# Redesigning a minibinder for a DUF5615 protein

The target, a bacterial DUF5615 domain-containing protein: MQIRLLLDEDVHATLAQALCKRGFDAVHIQEIHRKGYSDREQLEFAVTQGRCLLSFNVRDFVILHNEFVARTQEHCGVLVSPQLPIGETLRRVLVVLNTRTAEQLQNQLQFL

The starting 88-residue minibinder: NDEEEIRRKGPPQALDTFDIVMSLLEDMTPKMIAILLRVAIKSLGMSKEQAKTFLKLLLKRAKKKLSKEKVKEVEKVIEKVLKEVEAQ

Predicted complex (target, then binder):
Amino acid sequence: MQIRLLLDEDVHATLAQALCKRGFDAVHIQEIHRKGYSDREQLEFAVTQGRCLLSFNVRDFVILHNEFVARTQEHCGVLVSPQLPIGETLRRVLVVLNTRTAEQLQNQLQFL
Amino acid sequence: NDEEEIRRKGPPQALDTFDIVMSLLEDMTPKMIAILLRVAIKSLGMSKEQAKTFLKLLLKRAKKKLSKEKVKEVEKVIEKVLKEVEAQ
């Protein structure tokens, strides 16, 4: 299955639109009025939507992923990255979308 | 220097991943450090030799930057992950 993305609030607000122009399914947290929810709430929401979460907050999502593993709680994948310019972020996200499946990201935390 | 070696020998994204990993070591438990290192190696598609170089340079930088107590923790974790890389 193709990966569907949820972009965390710290990711470039226009990246979702750039991905959608290229035929990919991506939604930014700002578009669905979910700014201000905790990282746990956002990851749990991403699971309800069948979406892999992309965030620039490496620390918090490594911790949260470890908590999910410890509790045998599933997620649809987490992609983390240090802060990057939008062009490089887009390039790396496109590599993932073109080389990986949703099944490969299931319950995985990965760097862009 | 270490940055030049990572840039030359590592995958294209290795330097910014190296920097973020270094910034996180002080505040993470040994278990979380191991997860972080394994995720970095896998995500960047590092060869066995690239992973060894990445881990050795990370330890070298940690010895310069971190408290002696934290260095002991990080060294044990890096040695564990190195053994896993060597076994592949």

The target's site combined helical residues (V58, R59, V62, I63, H65, N66 and R92), a strand from Q108 to F111, and loop residues P82 and L112. It offered hydrophobic side chains, positive charges and backbone groups available for hydrogen bonds. The binder faced it with helix 2, helix 3 and the loop between them.

Every structure and outcome here was computed rather than measured, so statements about binding are predictions. A script chose the changes, applying each trial to the current lead, the best design so far. Changed positions always belong to the binder.

## Trial 1: Q to I at position 13, S to N at position 43

Predicted affinity fell sharply. Binder Q13 had rested against target R92, while binder S43 hydrogen-bonded to the backbone of target F111. The longer asparagine may have suited that bond poorly, but the variant could not be placed reliably, and neither change was isolated.

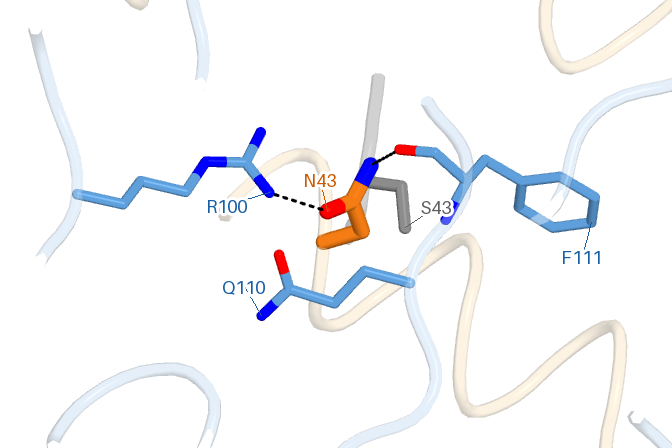
S (old, gray) to N (new, orange) at position 43, with target R100, Q110 and F111 in blue. Each close-up shows one of several predicted models, with close polar atoms joined by dashes; some don't hold up in repeat predictions, and the text doesn't count them.

## Trial 2: L to G at position 44

The model rated this design less likely to bind. Neither residue kept a steady hold on the target, so contacts did not explain the loss. Flexible glycine may have destabilized helix 3.

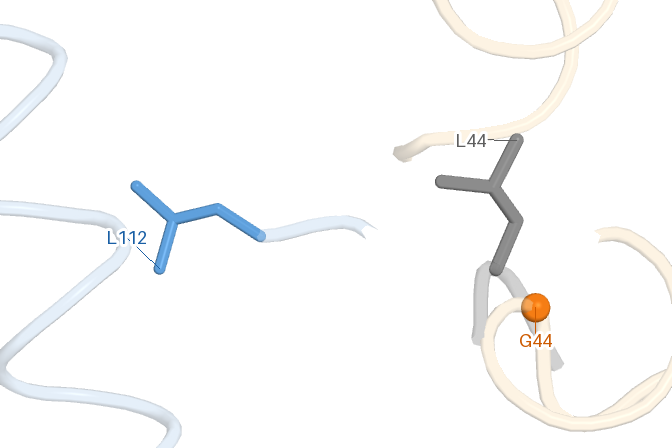
L to G at position 44, with target L112.

## Trial 3: L to F at position 24, A to T at position 40

This pair brought a steep fall in predicted affinity. Binder L24 had touched target V58 and R59, and binder A40 had met target F111. Either larger replacement could have crowded the interface, though no dependable structure emerged to show it.

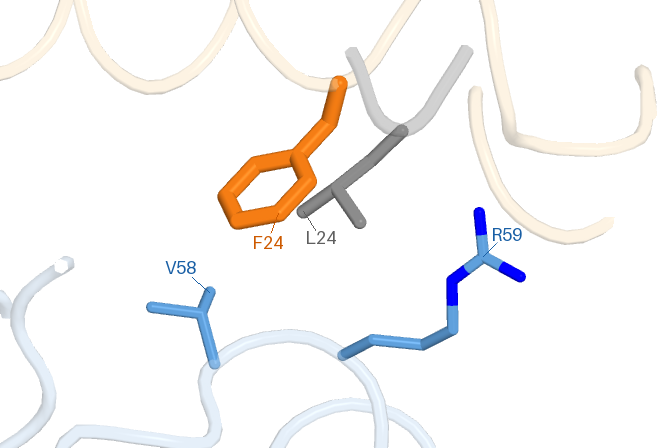
L to F at position 24, with target V58 and R59.

## Trial 4: M to D at position 28, L to W at position 44

Binding became far less likely, by the model, which found no convincing placement. The binder's loop residue M28 had lain against target R59 and V62, an arrangement that short, charged aspartate would probably struggle to reproduce. The bulky tryptophan may also have contributed.

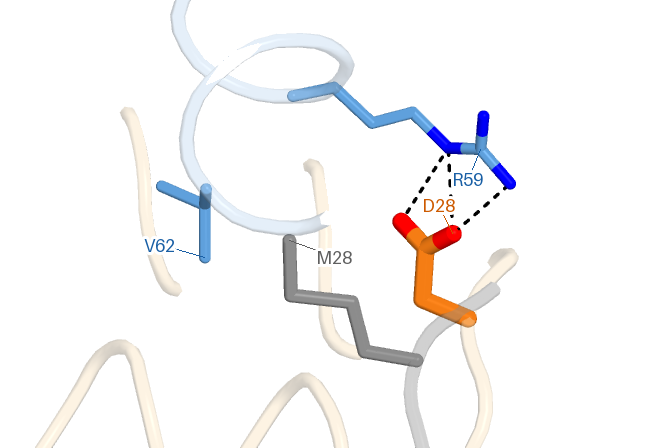
M to D at position 28, with target R59 and V62.

## Trial 5: Q to W at position 13

Predicted affinity fell. Tryptophan kept glutamine's contact with target R92 and also reached target R91. Aromatic rings can pair well with arginine, so the contacts left this loss unexplained.

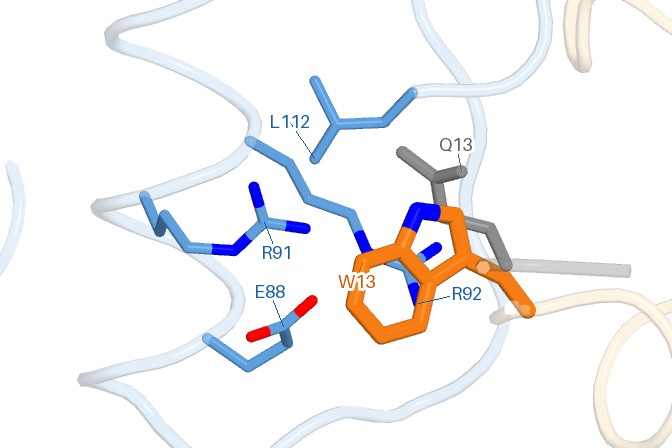
Q to W at position 13, with target E88, R91, R92 and L112.

## Trial 6: A to Q at position 14, M to E at position 32

Predicted affinity rose sharply, and both changes entered the current lead. On helix 3, M32 had touched target I63 and N66. Glutamate kept the I63 contact and formed a salt bridge with target R59. Binder L36 and V39 gained contact with target V62, and V39 with target H65, while positions 13, 24 and 28 lost some packing.

The new charge pairing seems the likeliest cause, since position 14 had no steady target contact before or after, but the changes were not tested separately.

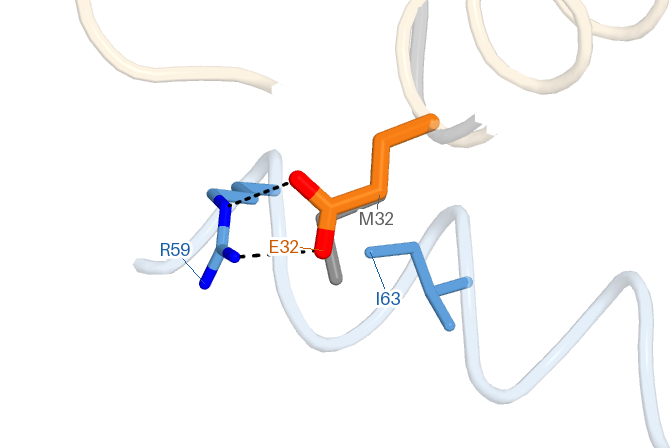
M to E at position 32, with target R59 and I63 and the old binder overlaid on the new pose.

## Trial 7: I to D at position 35, A to W at position 40

The design was much less likely to bind, by the model, and its placement was uncertain. Binder I35 had leaned on target N66, and binder A40 on target F111. Aspartate offers little packing surface, and tryptophan may not have fitted alanine's space.

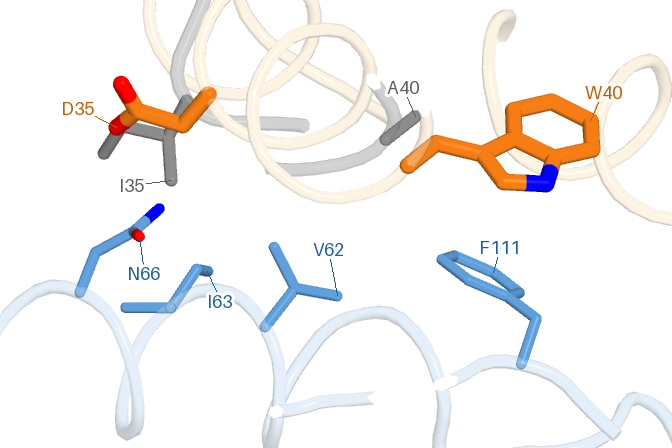
I to D at position 35 and A to W at position 40, with target V62, I63, N66 and F111.

## Trial 8: V to M at position 39

A large drop in predicted affinity followed. Valine had sat against target V62 and H65, whereas methionine met target L109, Q110 and F111. Binder L36 lost target V62, and binder S43 lost a hydrogen bond to the backbone of target L109. The longer side chain probably disturbed the seating of helix 3.

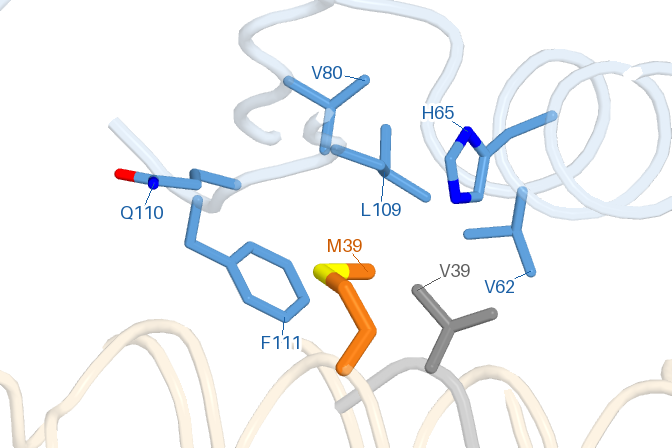
V to M at position 39, with target V62, H65, V80 and L109 to F111.

## Trial 9: M to Q at position 28

Predicted affinity fell steeply. Both side chains touched target R59, so contacts alone gave no reason. Together with the earlier aspartate, this suggested that the loop position preferred methionine's nonpolar surface.

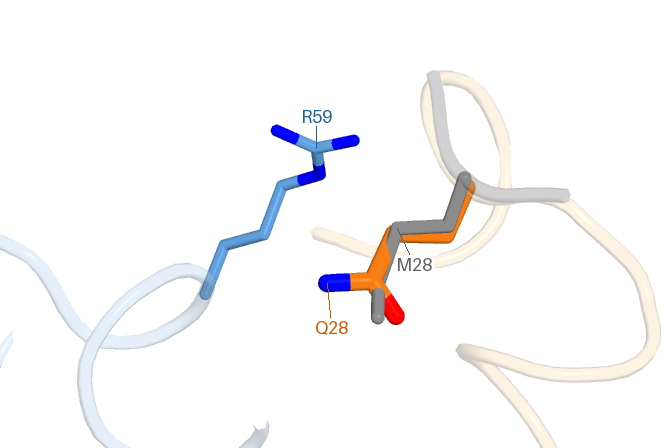
M to Q at position 28, with target R59.

## Trial 10: I to T at position 20

The model judged binding more likely, and this change joined the current lead. On helix 2, isoleucine had touched target V58, P82 and F111, while threonine kept only V58. A smaller branched side chain may have fitted more comfortably, although the lost contacts do not themselves explain a gain.

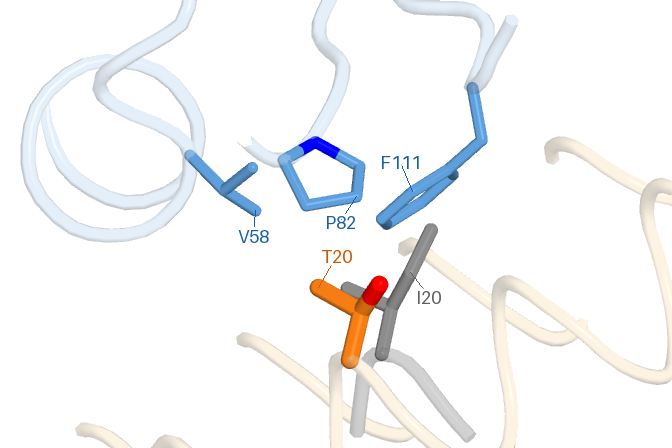
I to T at position 20, with target V58, P82 and F111.

## Trial 11: T to H at position 20, L to F at position 44

Together these lowered predicted affinity. Histidine reached target P82 as well as V58, and phenylalanine gained target F111. However, binder L24 lost target V58, binder V39 lost target H65, and binder S43 lost its bond to target L109. The new rings may have displaced more useful interactions.

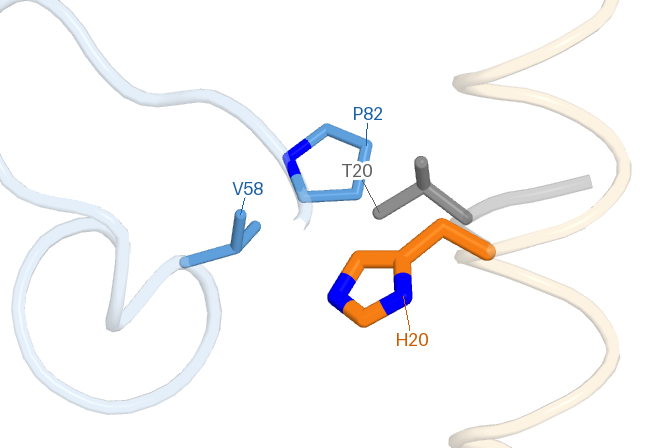
T to H at position 20, with target V58 and P82.

## Trial 12: I to H at position 35, V to A at position 39

Modelled affinity dropped heavily. Histidine preserved the contact with target N66 and added a hydrogen bond to it. Alanine, replacing a valine seated on target V62 and H65, only grazed target V62, L109 and F111. Alongside the methionine result, this suggested that position 39 needed valine's size, though histidine could share responsibility.

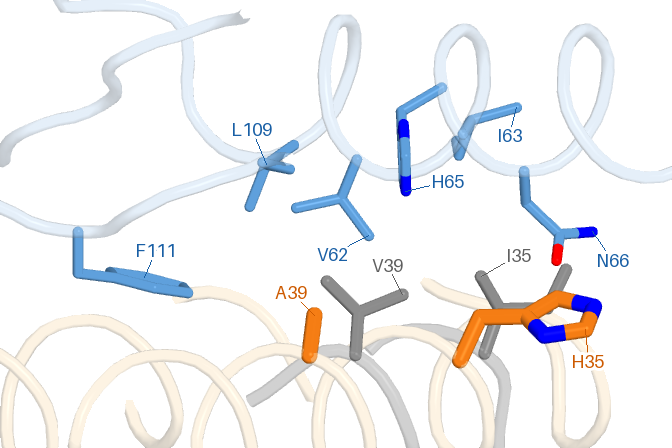
V to A at position 39 and I to H at position 35, with target V62, H65, N66, L109 and F111.

## Trial 13: E to Q at position 32, A to I at position 40

Binding was predicted to be less likely. Neutral glutamine still touched target I63 but lost the salt bridge to target R59. Isoleucine retained alanine's contact with target F111, while binder L36 and V39 came away from target V62. Lost charge, added bulk or both could account for the decline.

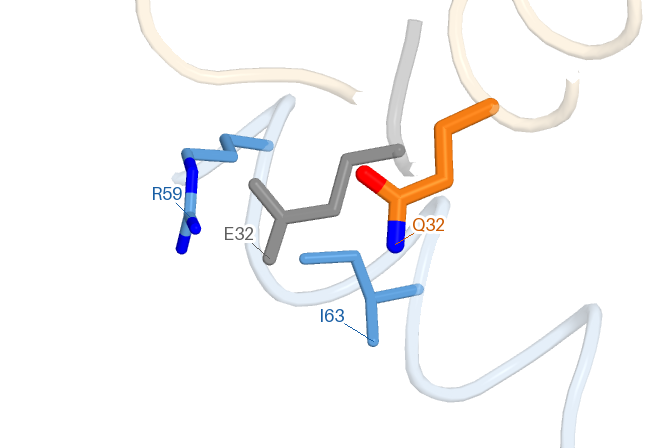
E to Q at position 32, with target R59 and I63.

## Trial 14: T to L at position 17, L to Q at position 24

Predicted affinity went down. Position 17 stayed on target F111, and position 24 kept target V58 while adding a hydrogen bond to the backbone of target R59. Binder S43 lost its bond to target L109. The new bond may not have repaid that loss and the cost of drawing glutamine out of water.

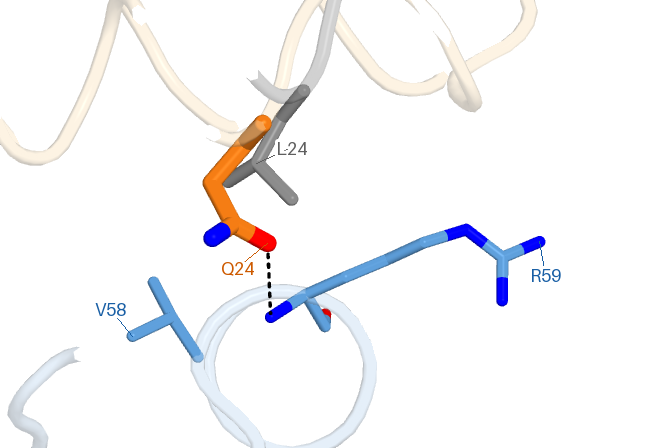
L to Q at position 24, with target V58 and R59.

## Trial 15: T to Q at position 20, S to A at position 43

Predicted affinity held about level, and the current lead stayed. Position 20 traded target V58 for P82. Alanine still touched target F111 but lacked serine's hydrogen bonds to the strand. Those bonds were apparently dispensable, unless glutamine compensated, so their loss is a doubtful explanation for earlier declines.

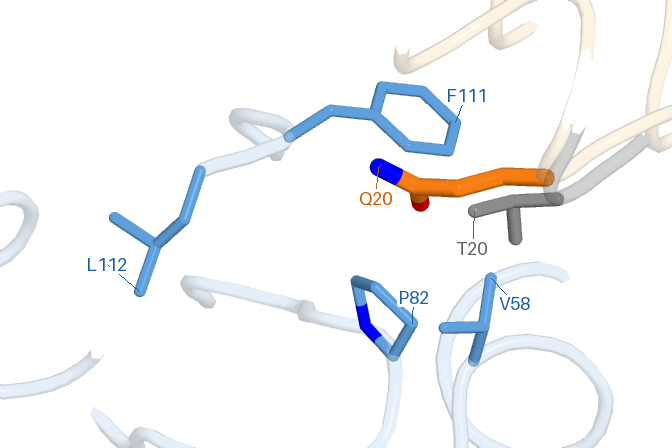
T to Q at position 20, with target V58, P82, F111 and L112.

## Trial 16: T to H at position 20

Alone, this change made binding far less likely, by the model. Histidine again added target P82 to threonine's V58 contact, and its rigid ring may have fitted worse than flexible glutamine. The milder fall in trial 11 suggested that binder F44 had partly compensated there, perhaps through target F111.

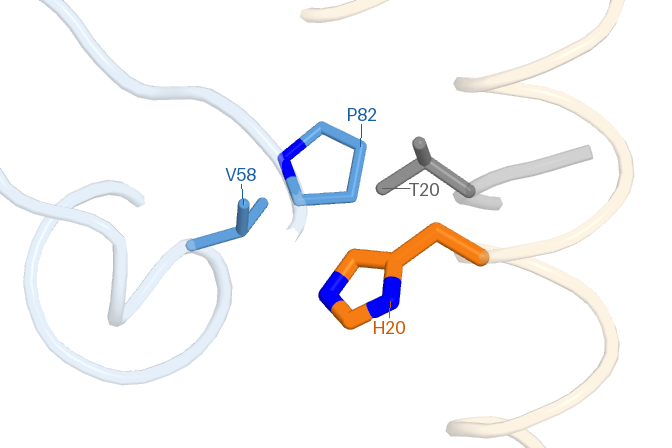
T to H at position 20, with target V58 and P82.

## Trial 17: Q to I at position 13, M to V at position 22

Modelled affinity barely moved, and neither change was kept. Glutamine had only brushed target F111 and L112, and neither isoleucine nor either residue at position 22 made steady contact. Despite some shifts elsewhere, both positions appeared peripheral.

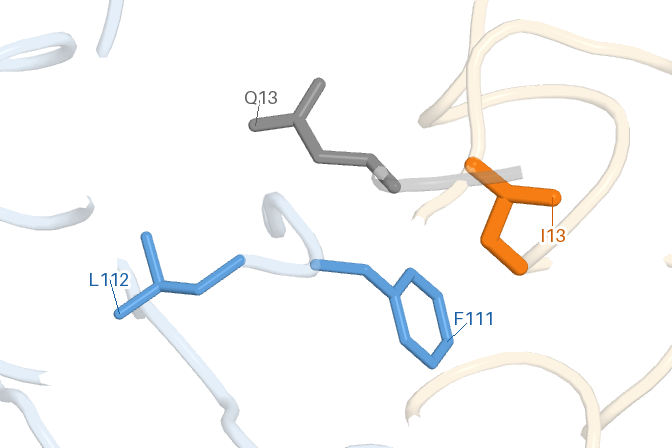
Q to I at position 13, with target F111 and L112.

## Trial 18: K to T at position 42, S to H at position 43

Predicted affinity plunged. Threonine lost lysine's faint contact with target Q108. Histidine gave up serine's backbone bonds and packing against target F111, merely skimming target L109 and Q110. Since alanine had been tolerated, bulk at position 43 was a plausible cause, though it was not isolated.

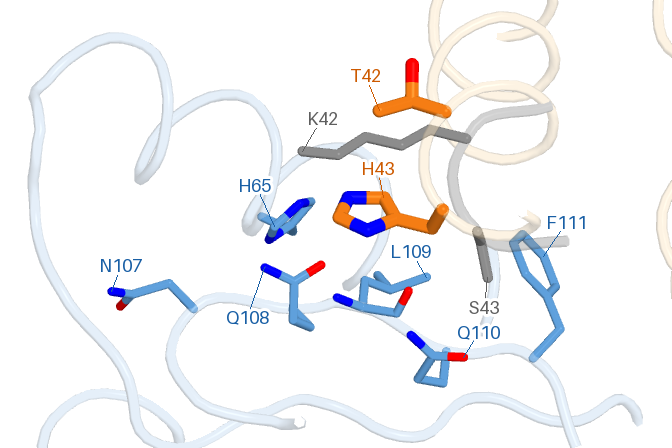
S to H at position 43 and K to T at position 42, with target H65 and N107 to F111.

## The final design

The best design came from trial 10, combining A to Q at position 14, I to T at position 20 and M to E at position 32. Its interface was modelled confidently, and its predicted affinity was far above that of the start.

Final sequence: NDEEEIRRKGPPQQLDTFDTVMSLLEDMTPKEIAILLRVAIKSLGMSKEQAKTFLKLLLKRAKKKLSKEKVKEVEKVIEKVLKEVEAQ

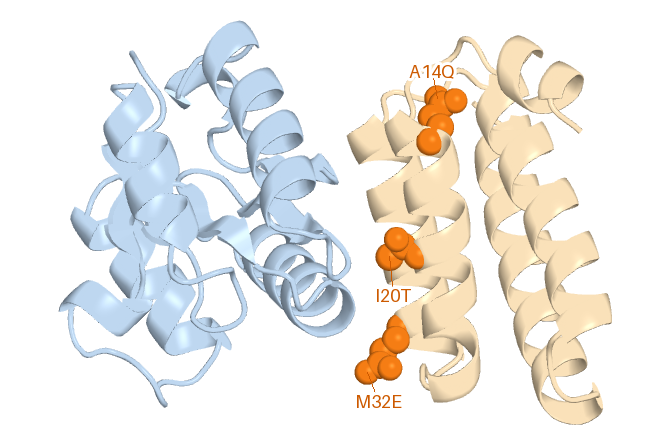
The final complex, with the target pale blue, the binder pale orange and changed side chains as orange spheres.

## What this target wants from a binder

The predictions favor compact packing supported by acidic side chains: binder D16 paired with target R92, and binder E32 with target R59. On helix 3, they favor hydrophobic I35 and L36 against target N66 and V62, a valine at position 39 against target V62 and H65, and probably small residues at positions 40 and 43 beside target F111.

Elsewhere, the favored design placed binder T17 on target F111, small T20 and nonpolar L24 on target V58, and the loop's M28 along target R59.

The clearest things to avoid, by the model, are histidine at position 20, glutamine at 28 and methionine at 39, followed by tryptophan at 13 and glycine at 44. Paired changes also argue against bulk at 40 and 43. Extra contacts alone did not reliably raise predicted affinity.